# A minibinder for a cotton mRNA-decapping enhancer protein

The target is a cotton (Gossypium) protein containing the C-terminal domain of Enhancer of mRNA-decapping protein 4, and the sequence used may be just one domain of it.

Target sequence: MPEAHLDPTKELARMIAEKKYEEAFTSALHRSDVSIVSWLCSQVNLQGILSMKPCPLNQGVLLALFQQLACDINKETSRKLVWMTDVAVAIIPSDPTIAMHVVPIFRQVSQIVDHLQSMSTTSASETASIRVLKFVINSVLNCK

Starting binder, 66 residues: MTKEEMEAAAKRLARELLEEGGVTVSKENLRMIEDLIRAQFEDGLTEEEVIAKAKIGVKHLKVLEQ

The predicted pose of the binder on its target:
Amino acid sequence: MPEAHLDPTKELARMIAEKKYEEAFTSALHRSDVSIVSWLCSQVNLQGILSMKPCPLNQGVLLALFQQLACDINKETSRKLVWMTDVAVAIIPSDPTIAMHVVPIFRQVSQIVDHLQSMSTTSASETASIRVLKFVINSVLNCK
Amino acid sequence: MTKEEMEAAAKRLARELLEEGGVTVSKENLRMIEDLIRAQFEDGLTEEEVIAKAKIGVKHLKVLEQ
């Protein structure tokens, strides 16, 4: 596709500079290129954005971000584990816009994280981050 | 730390963090946070590092109870 050759980072950077976070993340996620999504996460204070009241990122955006970061977890692993944990904490499992998708996606991510944890190349720092992320995932999956 | 010391520290820190956070949790969720803390000590993390990690878990439990 010709659009795969365009570098969207200038426009995404402009959106971030104008504090149009919802627009920026939606645009990045729509491209289905995790490298662009990961870059965008590196350009913002993600935890700060997620702590805003109201949070500028809707629940669908948060769930998609959680899933996409997990699918490429072997690149920039330590940073993605922190980002995924921050996002997961901000996800509201009962939100009607995402509720039917939460369990399947969290199970998918749980399997990916379990595999990552078993790998001999996983550092002690990453292991600690994985344990926190698994705590969050399991509390969502065990929620009745 | 011995296994017994880790278990005792985990129970103490879990209670302190939940009280500080103003979170009342089920027996199951209390056990989950204790297990998280103990596992981090077993991995060799310092008390400061463990507290930082466990605060994330407590914050999340508070959101779930809403």

The site is a mostly helical surface. Binder helix 2 lies against target Arg131 and Phe135, while helix 3 runs past target Val132, Val136, Val89 and Pro93. Below, residues numbered up to 66 are the binder's and higher numbers are the target's.

Every structure and outcome here is a computed prediction, not a laboratory measurement. Each candidate is built from the current lead and compared with it.

## Around target Ala128 and Arg131

Problem: What happens when Q40E/K53E puts acidic side chains on helices 2 and 3?

Solution: Predicted affinity falls. Glu53 keeps Lys53's contact with Val132 but loses Ala128, and Glu40, like Gln40, only grazes the target. Carboxylates may be poorly suited to this nonpolar patch.

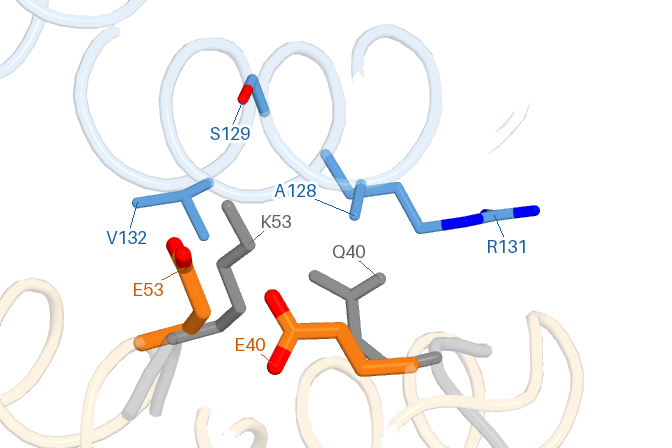
Q40E/K53E near target Ala128, Arg131 and Val132, with old side chains gray, new ones orange and target residues blue. The close-ups each come from a single predicted structure, whose polar contacts are dashed; the text goes by what most predictions agree on, which may be fewer bonds.

Problem: How does E28K/K53Q, on the same two helices, compare?

Solution: It comes out ahead in the prediction and becomes the current lead. Position 28 has no steady target contact before or after, and Gln53 keeps Val132 while losing Ala128. His60 trades its hydrogen bond with Ser139 for one with the Val136 backbone. The previous candidate shows the same shifts, so the difference may lie in charge.

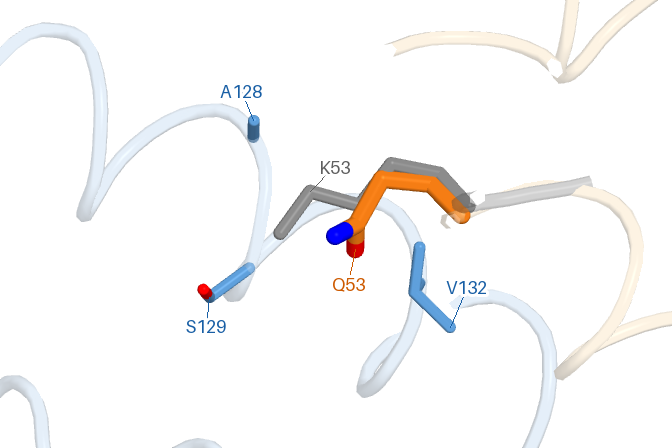
K53Q beside target Ala128, Ser129 and Val132.

Problem: What comes of enlarging side chains on helices 2 and 3 with A39Q/L64W?

Solution: The pair is predicted to impair binding severely. Gln39 still meets Arg131, and Trp64 keeps Pro93 while exchanging Ser139 for Val140. Lys59 loses Val89, which suggests that the bulky indole may shift helix 3.

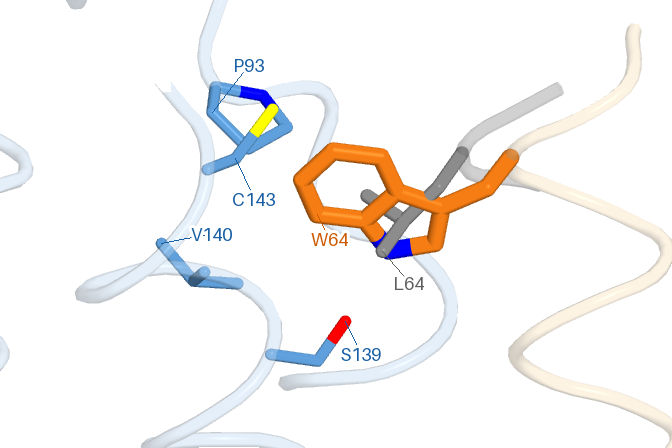
L64W among target Pro93, Ser139, Val140 and Cys143.

Problem: What does A39P/L45T do in helix 2 and the following loop?

Solution: It scores far below the current lead. Pro39 still touches Arg131, but the shorter, polar Thr45 gives up Leu45's contact with Ala128. Proline also lacks the backbone NH that a helix uses for hydrogen bonding, so either substitution could be responsible.

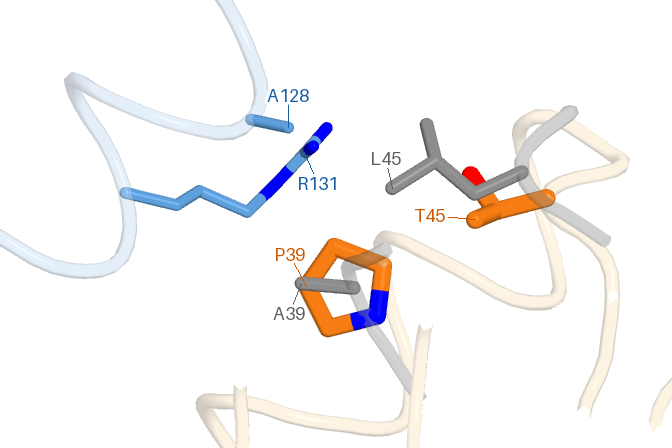
A39P/L45T near target Ala128 and Arg131.

## Target Val132 and its surroundings

Problem: How does helix 3 respond to I56E/K59M?

Solution: Predicted affinity drops sharply, and the binder can no longer be placed reliably. In the current lead, Ile56 rests on Val132 and Lys59 on Val89. Putting a charge against a valine is the likelier cause, though the two are not tested separately.

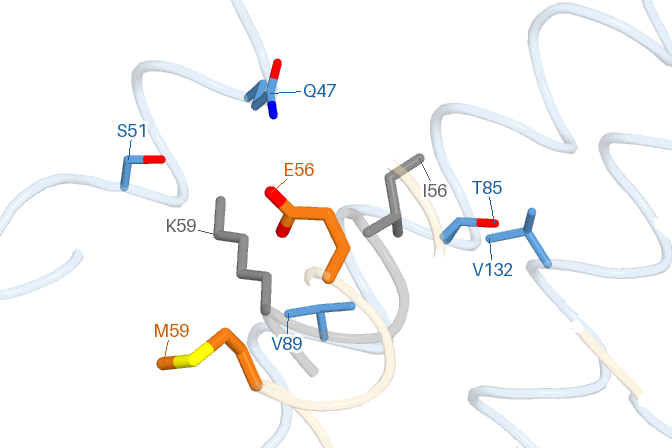
I56E/K59M with target Thr85, Val89 and Val132.

Problem: What follows from L36M/D43N in helix 2?

Solution: This candidate falls far behind in the prediction, with no dependable binding position. Leu36 normally nestles among Arg131, Val132 and Phe135, and Asp43 forms a salt bridge with Arg131. Methionine is more flexible than leucine, and neutral asparagine cannot form that bridge.

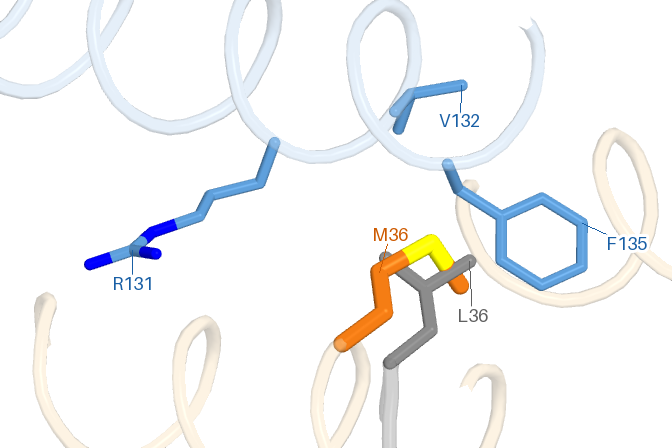
L36M beside target Arg131, Val132 and Phe135.

Problem: What is the effect of M6I/A39V, in helices 1 and 2?

Solution: The pair is predicted to improve binding and is carried forward. Position 6 stays off the interface, while Val39 offers Arg131 more nonpolar surface than alanine does. Gln40 now lies against Arg131, and Asp43 loses close packing there but keeps its salt bridge. These modest changes do not clearly explain the gain.

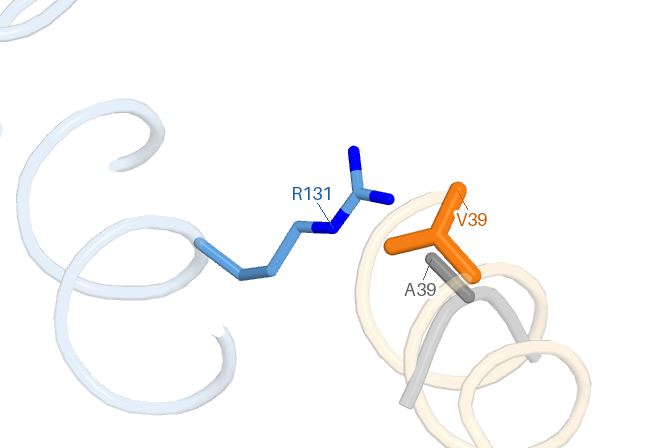
A39V next to target Arg131.

Problem: How does Q53R/L64Q, at opposite ends of helix 3, fare?

Solution: Predicted affinity falls steeply, and the binder docks differently. Arg53 leaves Val132 for Thr85 and a salt bridge with Asp86. Gln64 leaves Pro93 and Ser139, touching Ile92 and hydrogen bonding to Ser94. The new polar contacts apparently cannot make up for the original fit.

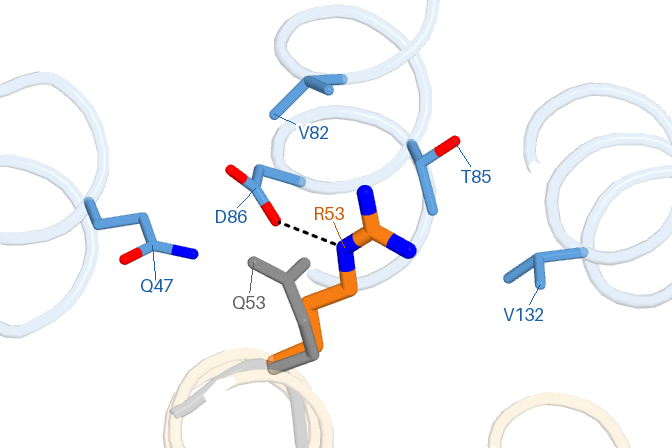
Q53R with target Thr85, Asp86 and Val132, the old binder laid onto the new pose.

Problem: What about Q53H/I56V, a turn apart on helix 3?

Solution: The prediction is essentially unchanged, so the current lead stays. Both new residues keep their contact with Val132, although His60 loses its backbone hydrogen bond. Valine shares isoleucine's branching near the backbone, which may preserve the fit.

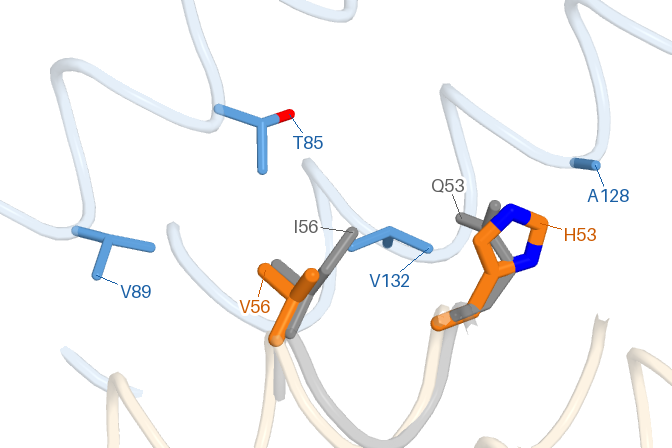
Q53H/I56V with target Thr85, Val89, Ala128 and Val132.

## The middle of the interface and its edges

Problem: What does L36I/H60S do at the middle of the interface?

Solution: It is predicted to impair binding greatly, leaving the docking uncertain. Isoleucine branches differently from the leucine that fits against Val132 and Phe135. Serine is probably too short to span Val89 and Val136 as His60 does.

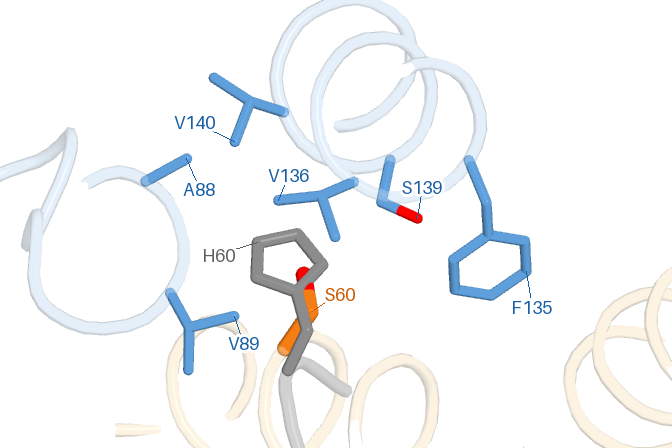
H60S among target Val89, Phe135, Val136 and Val140.

Problem: How does L45H/Q53S, in the loop and helix 3, perform?

Solution: It scores below the current lead. His45 still lies against Ala128, but Ser53 only skims Val132, and Gln40 loses a hydrogen bond to the Ala128 backbone. Serine may leave too much of the valine uncovered.

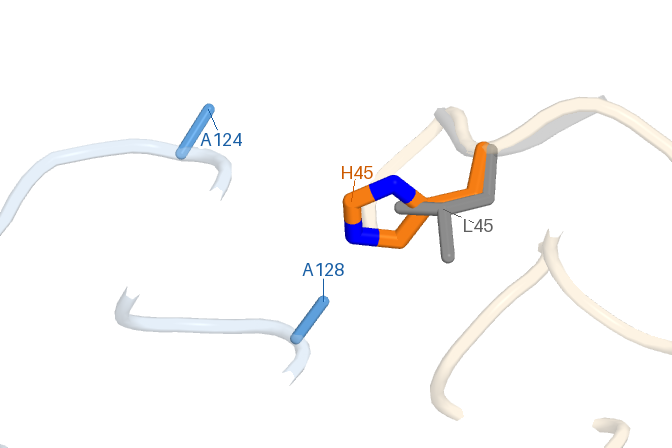
L45H near target Ala124 and Ala128.

Problem: What results from D43N/I56L, on helices 2 and 3?

Solution: Predicted affinity plunges, and no reliable complex emerges. Asn43 removes the charge that pairs with Arg131, while Leu56 reshapes the side chain facing Val132. Both candidates carrying D43N behave this way, which points toward the salt bridge without isolating it.

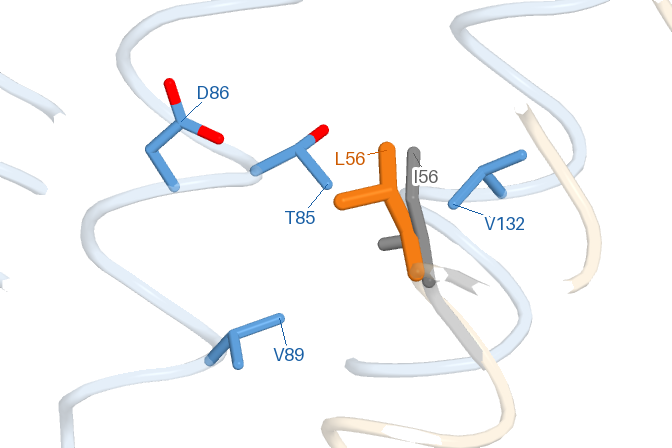
I56L with target Thr85, Val89 and Val132.

Problem: What does K28Y/V63I change at the rim of the site?

Solution: It comes out level in the prediction and is not kept. Tyr28, like Lys28, only brushes Asn142. Ile63 firms up a glancing contact with Val89, while His60 loses its backbone hydrogen bond, and these small effects may cancel.

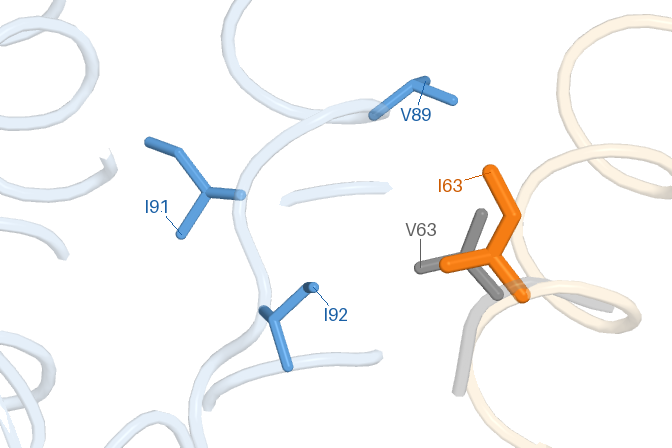
V63I near target Val89, Ile91 and Ile92.

## Around target Phe135 and Val140

Problem: What happens with M32D/H60I, on helices 2 and 3?

Solution: Predicted affinity rises, making this the current lead. Asp32 keeps Phe135 but loses Ser139. Ile60 gives up histidine's hydrogen bond, holds on to Val89 and Val136, and adds Phe135, Ser139 and Val140. Ile56 also reaches Thr85, and Leu64 reaches Val140. Fuller filling of this largely nonpolar pocket is the likely reason, though Asp32 may contribute.

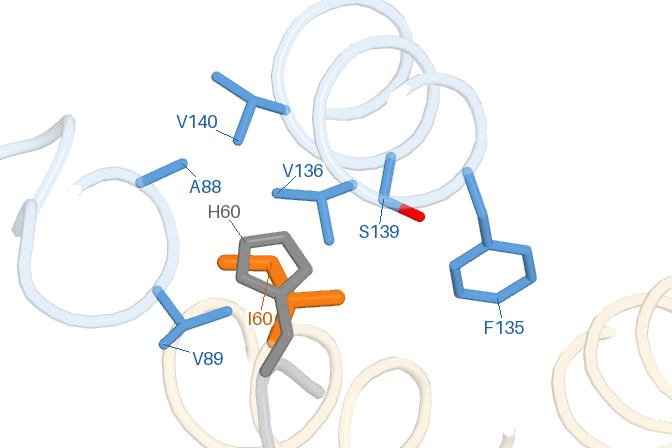
H60I among target Val89, Phe135, Val136, Ser139 and Val140.

Problem: How does Q53L/I60F in helix 3 compare?

Solution: It comes out behind in the prediction. Leu53 keeps Val132, but Phe60 loses Phe135. Leu45, Ile56 and Lys59 also lose Ala128, Thr85 and Val89 respectively, as though the larger ring props the binder away from the target.

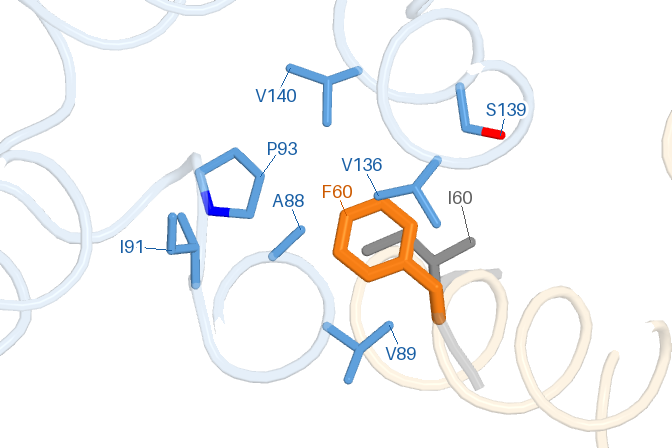
I60F among target Val89, Val136, Ser139 and Val140.

Problem: What does K59R/L64A do toward the end of helix 3?

Solution: It scores far below the current lead. Arg59 keeps Val89, but Ala64 loses Pro93 and Val140 and only just reaches Ser139 and Cys143. Ile60 loses Val140 as well. Alanine seems too small to cover this end of the site.

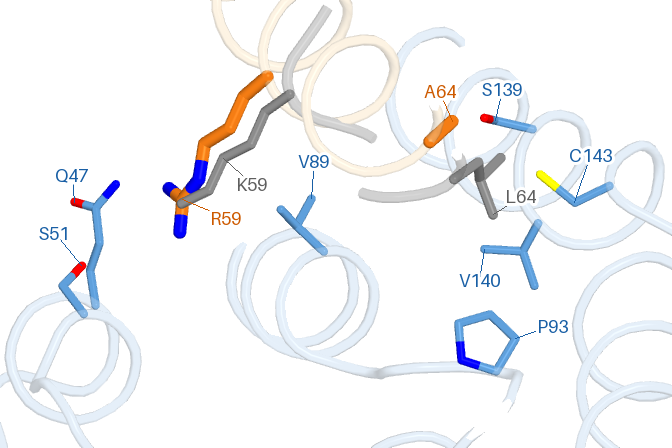
K59R/L64A with target Val89, Pro93, Ser139, Val140 and Cys143.

## The two ends of the site

Problem: What is the effect of D43R/L45M, where helix 2 meets the loop?

Solution: The pair is predicted to impair binding heavily, and the binder's placement becomes uncertain. Arg43 replaces the salt-bridge partner of Arg131 with a like charge, so repulsion is a plausible cause. The effect of replacing Leu45 beside Ala128 cannot be separated from it.

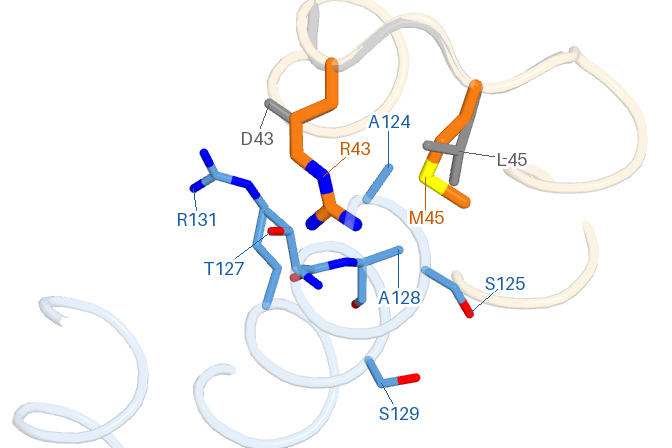
D43R/L45M near target Ala128 and Arg131, the variant laid onto the earlier design's pose.

Problem: How does L61R/L64Q, near the binder's C-terminus, fare?

Solution: Predicted affinity holds about steady, and the current lead stays. Arg61 keeps Phe135 and adds a hydrogen bond to Ser139. Gln64 loses Pro93 and Val140 but still meets Ser139 and Cys143, and bonds to the Ser139 backbone. These bonds may offset the lost packing. Since L64Q is tolerated here, the earlier Q53R/L64Q result may owe more to Arg53, although the background differs.

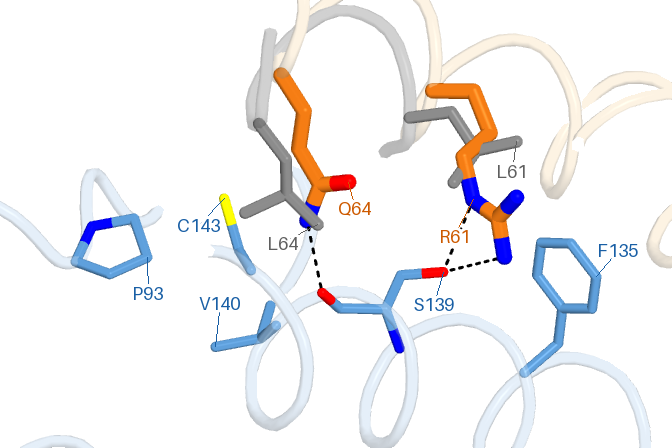
L61R/L64Q with target Pro93, Phe135, Ser139, Val140 and Cys143.

Problem: What comes of V39A/Q40L in helix 2?

Solution: It scores about the same as the current lead and is not adopted. Ala39 still touches Arg131, and Leu40 settles against Ala128 and Val132, which Gln40 only grazes. Either that compensates for the smaller residue at 39, or valine matters little there.

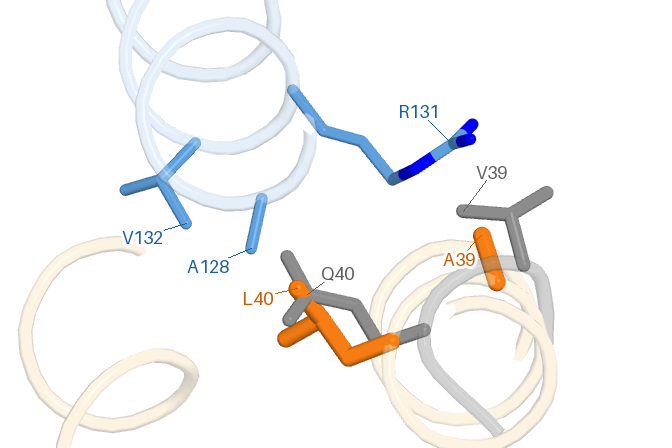
V39A/Q40L beside target Ala128, Arg131 and Val132.

## What the target wants

The best design carries E28K/K53Q, M6I/A39V and M32D/H60I. It comes out far ahead of the starting binder in the prediction, with a confidently modelled interface.

Final binder: MTKEEIEAAAKRLARELLEEGGVTVSKKNLRDIEDLIRVQFEDGLTEEEVIAQAKIGVKILKVLEQ

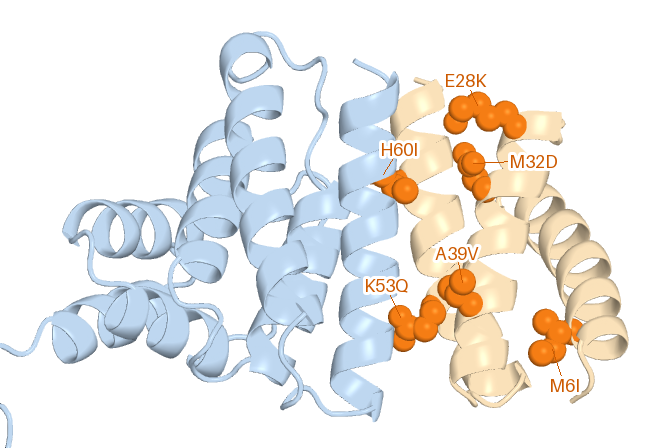
The whole final complex, with the target pale blue, the binder pale orange and side chains that differ from the start as orange spheres.

Because substitutions come in pairs, the lessons for single positions are inferences. The predictions favor a nonpolar center of well-fitted aliphatic side chains: Leu36 against Val132 and Phe135, isoleucine or valine at 56 against Val132, and Ile60 in the pocket of Val89, Phe135, Val136 and Val140. Shape appears to count as much as hydrophobicity, since candidates with Ile36, Met36, Leu56 or Phe60 all fall behind.

At one end, the predictions favor Asp43 paired with Arg131, valine or alanine at 39, and Leu45 over Ala128. Position 53 does best with a medium-sized, neutral polar residue such as glutamine or histidine. At the other end, Lys59 covers Val89, Ile33 and Leu61 flank Phe135, and Leu64 covers Pro93 and Val140. Arg61 with Gln64, both hydrogen bonding to Ser139, is a comparable alternative.

The changes to avoid, on these predictions, are removing or reversing the charge at 43, putting a charge at 56 or proline at 39, shrinking 60 to serine, and making 64 as small as alanine or as bulky as tryptophan.